Biochemist: The target is a putative bacterial acetyltransferase of colanic acid biosynthesis, possibly just one domain of it, and the binder is a nanobody.

Target: MLKLFGAKLGRHVHVYPAARIWAPWNLEVGNHVGIADGVTVYNMEKIRIGDYCVISQGAHLCGGSHDYNSENFQLIAAPIILEASVWVCAEAFIAPDVKIARGAVIGARSVVTRSLPDPWTVYAGMPARKIGERVKHER

Starting nanobody: QVQLQESGGGLVQPGGSLRLSCAASGDTSNINSVGWYRQSPGKQRELVATIFRGGPRVHVYSVKGRFTISRENAKNAWYLQMNSLKPEDTGVYYCHAESWRSPASWGQGTQVTVSS

Where is the site?

Structural biologist: It spans the target's strands and loops, from Tyr16 and Asp37 past Trp87 to the C-terminal stretch, Lys130 to Glu138. Numbering is sequential along each chain, with no antibody scheme. All structures and outcomes here are computed, and none has been confirmed by experiment. Each round is compared with the best design so far, the incumbent.

Biochemist: What happens with Glu98 to Asn, in the nanobody's CDR3?

Structural biologist: It ranks far lower. Glu98 lies against the target's Cys89 and Ala90, hydrogen bonding to its Ser56 and the backbone of Ala90. With Asn, the nanobody cannot be placed reliably. A shorter, neutral side chain probably cannot reproduce those bonds.

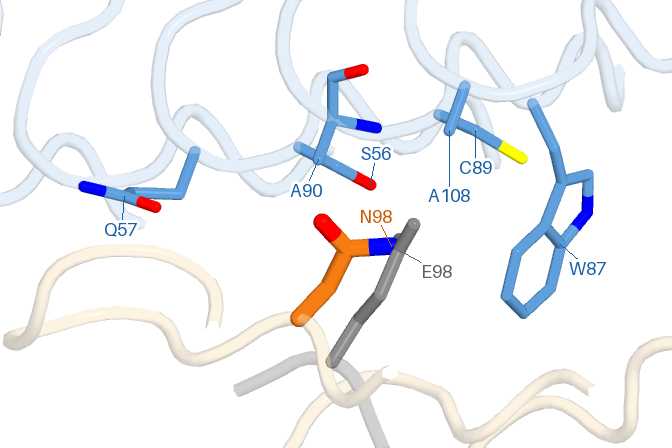
Glu98 to Asn near the target's Ser56, Cys89 and Ala90, with the old side chain gray, the new one orange and target residues blue. These views use one predicted model apiece and draw its polar contacts as dashes; only those that persist from model to model count as bonds in the text.

Biochemist: And Ser33 to Phe in CDR1, together with Trp100 to Ile in CDR3?

Structural biologist: Predicted binding is much weaker. Ser33 has no consistent target contact, but Trp100 covers the target's Tyr16, Gly34, Ala36 and Val54 and shares a backbone hydrogen bond with Asp37. The variant has no trustworthy pose. Losing the broad ring is a plausible cause, though Phe33 could contribute.

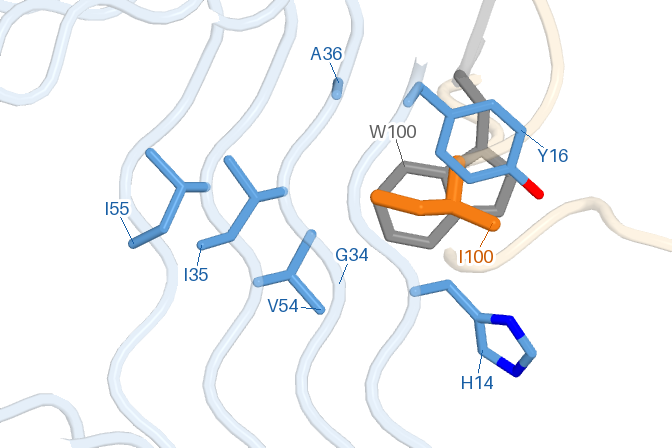
Trp100 to Ile beside the target's Tyr16, Gly34, Ala36 and Val54.

Biochemist: How about Pro56 to Ile, in CDR2?

Structural biologist: The ranking is about the same, so the incumbent stays. Proline only grazes the target's Arg134, Val135 and His137, while isoleucine rests against Arg134. That extra nonpolar contact apparently adds little.

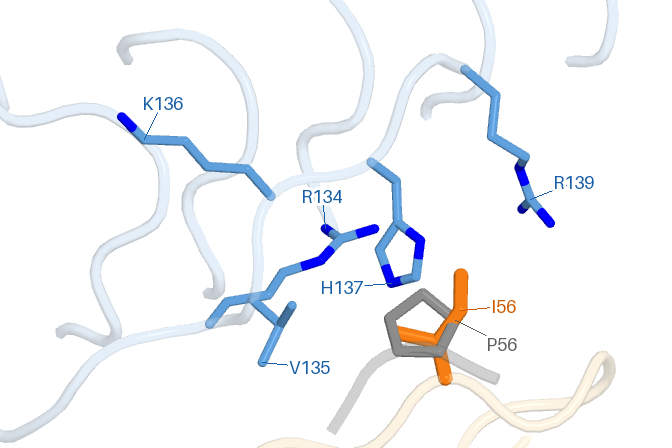
Pro56 to Ile near the target's Arg134, Val135 and His137.

Biochemist: What does reversing a CDR3 charge do, Arg101 to Glu?

Structural biologist: Predicted binding is essentially unchanged, and Arg is retained. It contacts the target's Tyr16 and Pro17 and forms a salt bridge with Asp37. Glu gives up the bridge and Pro17 but still touches Tyr16 and Asp37, suggesting that the charge pair matters little.

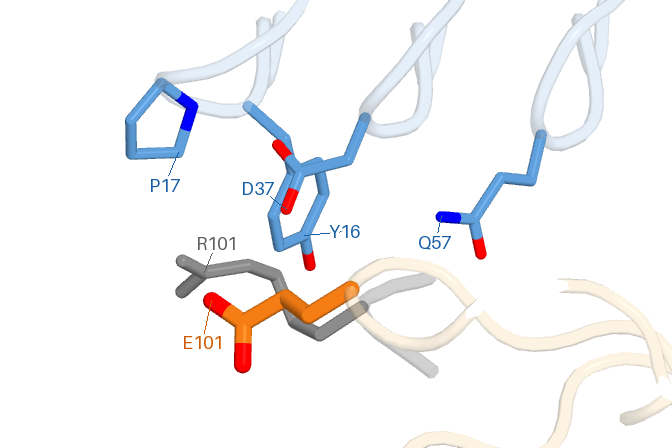
Arg101 to Glu with the target's Tyr16, Pro17 and Asp37.

Biochemist: Take two CDR3 mutations at once, Glu98 to Ile and Trp100 to Arg.

Structural biologist: That design is far inferior by the score, and its placement is uncertain. Ile cannot make the side-chain hydrogen bonds of Glu98, and Arg puts a flexible, charged group where a flat ring meets a largely nonpolar patch. Either could be responsible.

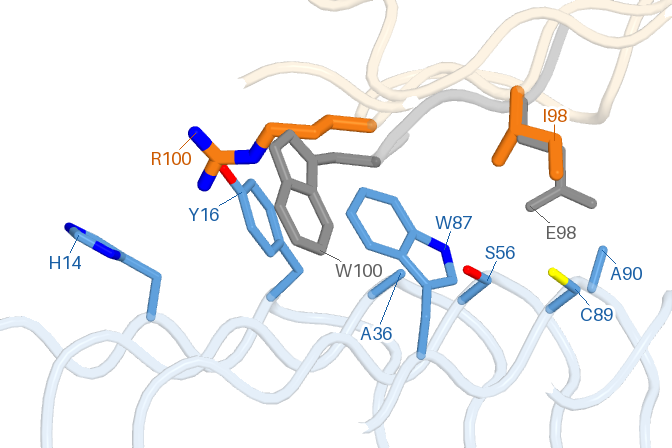
Glu98 to Ile and Trp100 to Arg, laid onto the earlier pose near the target's Tyr16, Ala36, Ser56 and Ala90.

Biochemist: And Trp100 to Gln on its own?

Structural biologist: It ranks much lower, with no dependable binding arrangement. This round isolates the position. Gln could in principle keep the backbone bond to the target's Asp37, so the likely loss is the indole's spread across Tyr16, Gly34, Ala36 and Val54.

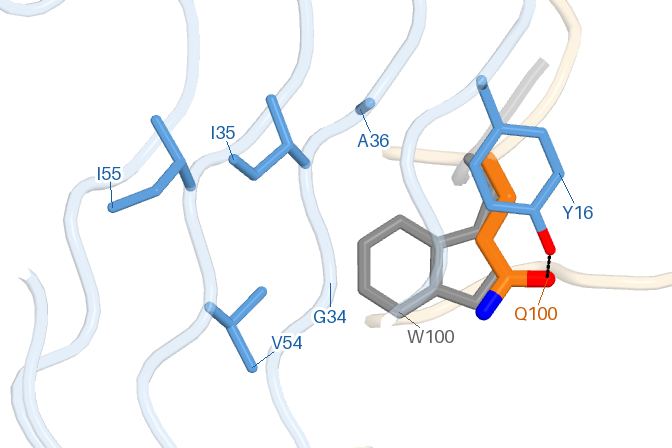
Trp100 to Gln among the target's Tyr16, Gly34, Ala36 and Val54.

Biochemist: Over in CDR2, what about Phe52 to Lys?

Structural biologist: Predicted binding becomes far weaker. Phe52 nestles against the target's Trp87 and Val105, whereas the Lys variant finds no convincing pose. That hydrophobic surface presumably suits an aromatic ring much better than a charge that needs water.

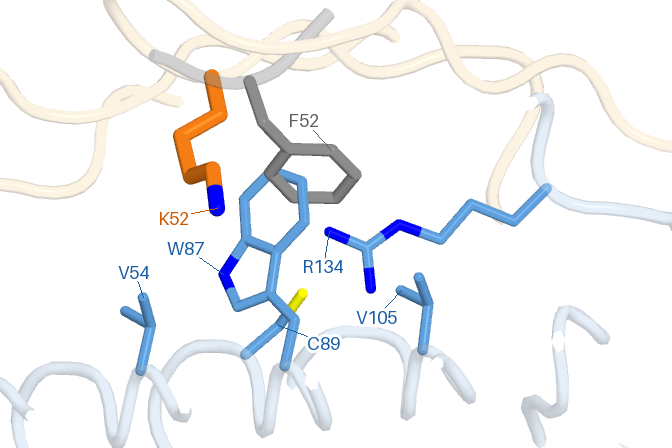
Phe52 to Lys beside the target's Trp87 and Val105.

Biochemist: In the same loop, Gly55 to Phe?

Structural biologist: By the score, it is greatly inferior, and the complex cannot be modelled with confidence. Gly55 has no persistent target contact, so lost contacts don't explain this. A large ring may crowd the loop or alter its shape.

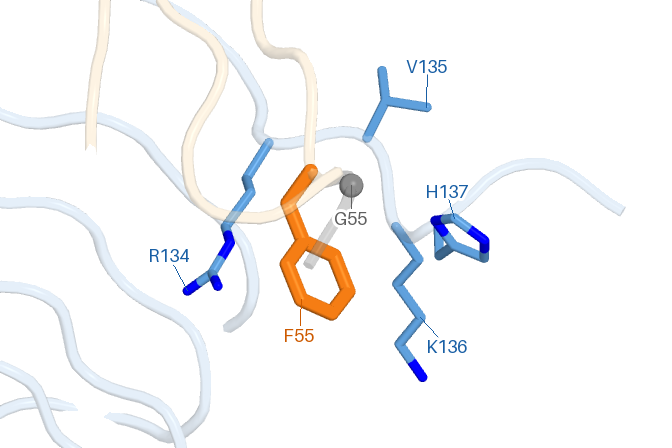
Gly55 to Phe, laid onto the earlier pose near the target's Arg134 to His137.

Biochemist: How does His59 to Arg fare, also in CDR2?

Structural biologist: It ranks far higher and becomes the incumbent. His merely brushes the target's Gly132 and Glu133. Arg59 makes a backbone hydrogen bond with Glu133 and a salt bridge with Glu138, so a long, positive side chain seems to suit this stretch. The gain comes even though the nanobody's Val60 loses contact with the target's Ile131, and its Lys64 loses a salt bridge to Glu133.

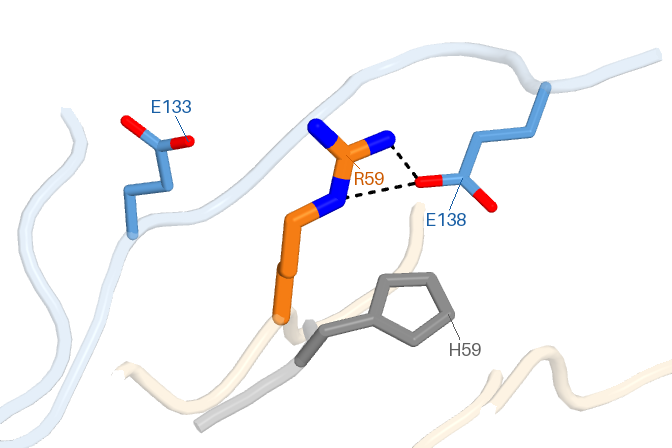
His59 to Arg with the target's Glu133 and Glu138.

Biochemist: With Arg59 in place, what about Gly55 to Thr plus Ala104 to Pro in CDR3?

Structural biologist: The pair ranks much lower. Gly55 only skims the target's Lys136, and Ala104 its Gln57 and Ala90, yet the variant's position becomes unreliable. Branched Thr and rigid Pro both restrict the backbone and might distort their loops, but their effects can't be separated.

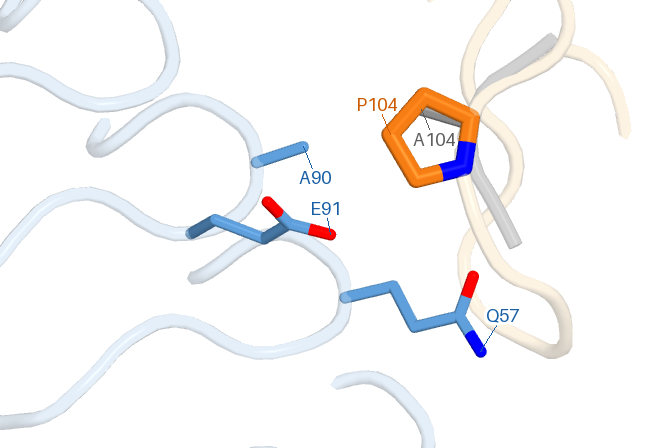
Ala104 to Pro, laid onto the earlier pose near the target's Gln57 and Ala90.

Biochemist: What comes of Pro56 to Ser?

Structural biologist: Predicted binding is stronger, and Ser is carried forward. Proline's glancing contacts give way to packing and a hydrogen bond between the nanobody's Ser56 and the target's Arg134. The framework's Tyr61 also gains contact with the target's Glu133. Since Ile reached Arg134 without benefit, albeit before Arg59 was present, the polar bond may be what counts.

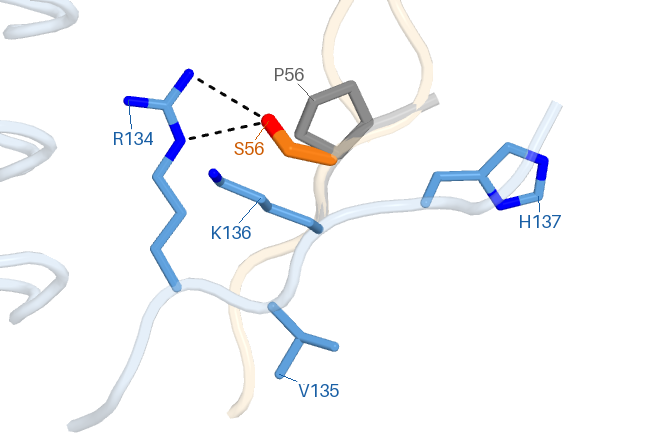
Pro56 to Ser near the target's Arg134, Val135 and Lys136.

Biochemist: And Gly55 to Asn with Val58 to Leu, both in CDR2?

Structural biologist: That combination is inferior by the score and is dropped. Gly55 grazes the target's His137, while Asn55 holds no regular contact. Leu58 keeps valine's contacts with the target's Val105 and Val122 and adds Arg134. The nanobody's Tyr61 gains the target's Lys130, but its Ser56 stops packing against Arg134. Leu may be displacing that serine, though neither mutation is isolated.

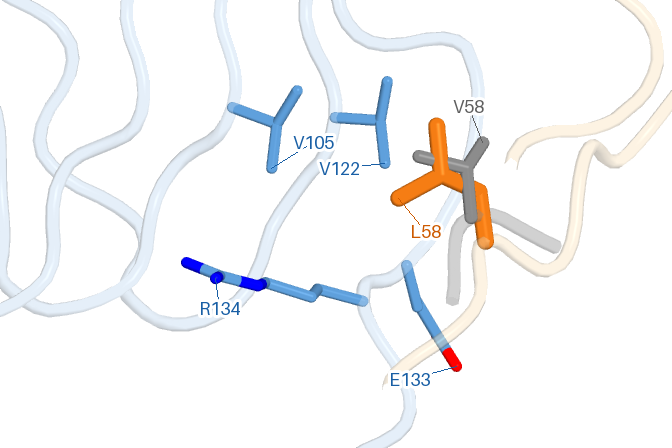
Val58 to Leu with the target's Val105, Val122 and Arg134.

Biochemist: What about Gly55 to His alone?

Structural biologist: It ranks far lower. In place of glycine's faint contact with the target's His137, there is no credible pose at all. As with Phe, a ring may be too bulky for this part of the loop.

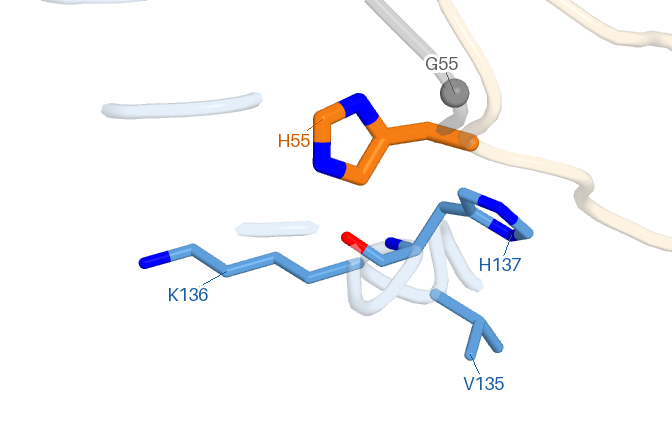
Gly55 to His, laid onto the earlier pose near the target's Val135, Lys136 and His137.

Biochemist: Suppose Arg59 goes back to His?

Structural biologist: Predicted binding is weaker, so Arg stays. In this incumbent, Arg59 has its backbone bond to the target's Glu133 and leans on Val135. His keeps the bond but loses Val135. The nanobody's Val58 picks up the target's Arg134, and its Lys64 regains the bridge to Glu133, without making up the difference. Arginine's reach may therefore matter as much as its charge.

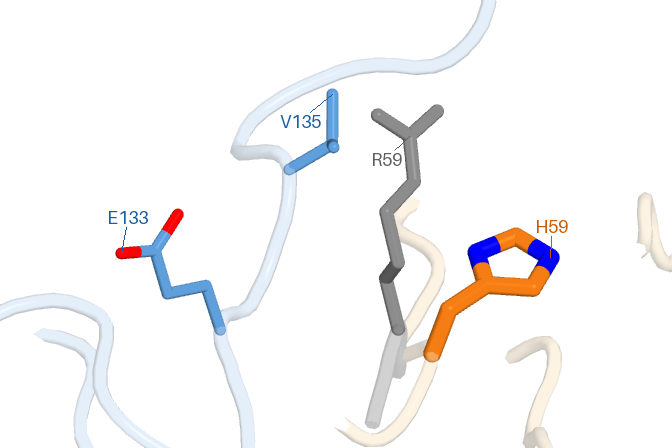
Arg59 to His beside the target's Glu133 and Val135.

Biochemist: Back in CDR3, Arg101 to His?

Structural biologist: It ranks about level with the incumbent, which stands. His keeps the target's Tyr16, loses Pro17 and trades the Asp37 salt bridge for a hydrogen bond, while the nanobody's Tyr61 gains the target's Lys130. Like the Glu result, this points to a tolerant position.

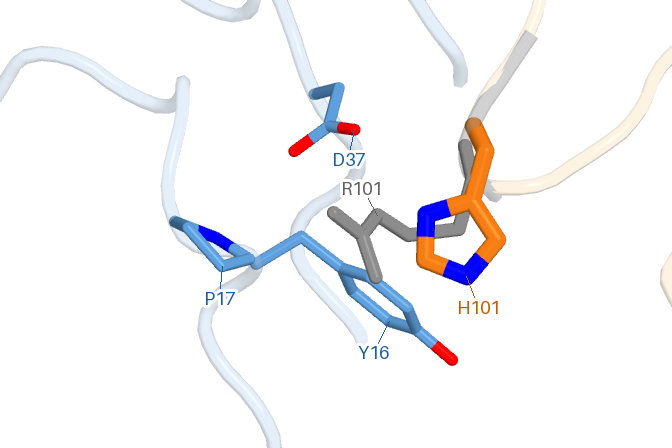
Arg101 to His with the target's Tyr16, Pro17 and Asp37.

Biochemist: How about Asn32 to Ile in CDR1, with Gly55 to Asn?

Structural biologist: This design is superior by the score and takes over as the incumbent. Asn32 contacts the target's Trp87, and Ile32 contacts both Trp87 and the target's Ser56. Asn55 only brushes the target's Val135, Lys136 and His137. Elsewhere, the nanobody's Arg57 regains a salt bridge to the target's Glu138, and its Tyr61 gains Lys130. A hydrophobic side chain beside Trp87 is an appealing explanation, but neither mutation appears alone.

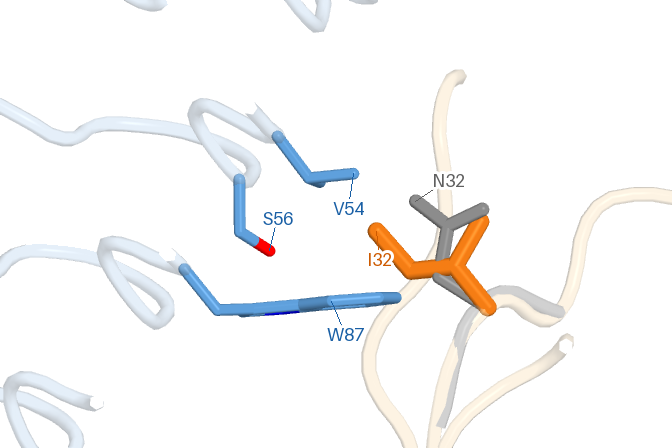
Asn32 to Ile near the target's Ser56 and Trp87.

Biochemist: Which design comes out best overall?

Structural biologist: That one, carrying Asn32 to Ile, Gly55 to Asn, Pro56 to Ser and His59 to Arg. It ranks far higher than the start, and its interface is predicted with confidence.

Final nanobody: QVQLQESGGGLVQPGGSLRLSCAASGDTSNIISVGWYRQSPGKQRELVATIFRGNSRVRVYSVKGRFTISRENAKNAWYLQMNSLKPEDTGVYYCHAESWRSPASWGQGTQVTVSS

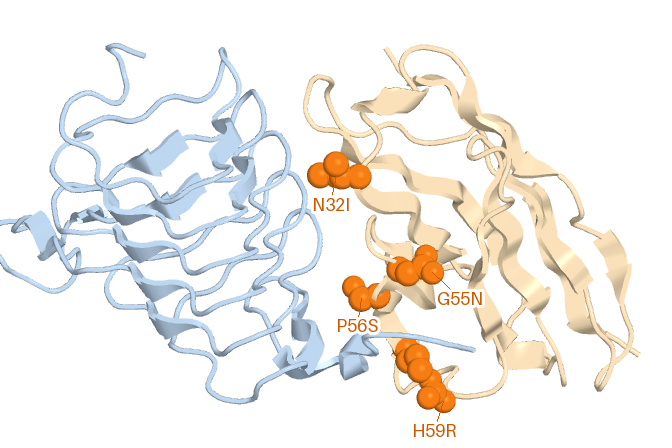
The whole final complex, with the target pale blue, the binder pale orange and side chains that differ from the start as orange spheres.

Biochemist: So what does this target want from a binder?

Structural biologist: The predictions favor aromatic rings on its nonpolar patches: Trp100 over the target's Tyr16, Gly34, Ala36 and Val54, and Phe52 against its Trp87 and Val105, perhaps helped by Ile32. They also favor Glu98, hydrogen bonding to the target's Ser56 and Ala90.

Along the target's C-terminal stretch, the nanobody's Arg57, Arg59 and Tyr61 make backbone hydrogen bonds to Val135, Glu133 and Ile131, respectively. There the predictions prefer long Arg to His at binder position 59, and small, polar Ser at 56, facing the target's Arg134. Binder position 101 accepts Arg, Glu or His about equally.

They argue against replacing Trp100, shortening Glu98 to Asn, putting Lys at 52 or placing a ring at 55. Thr55, Pro104, Phe33 and Leu58 appear only in lower-ranking pairs, so they warrant caution without being individually to blame.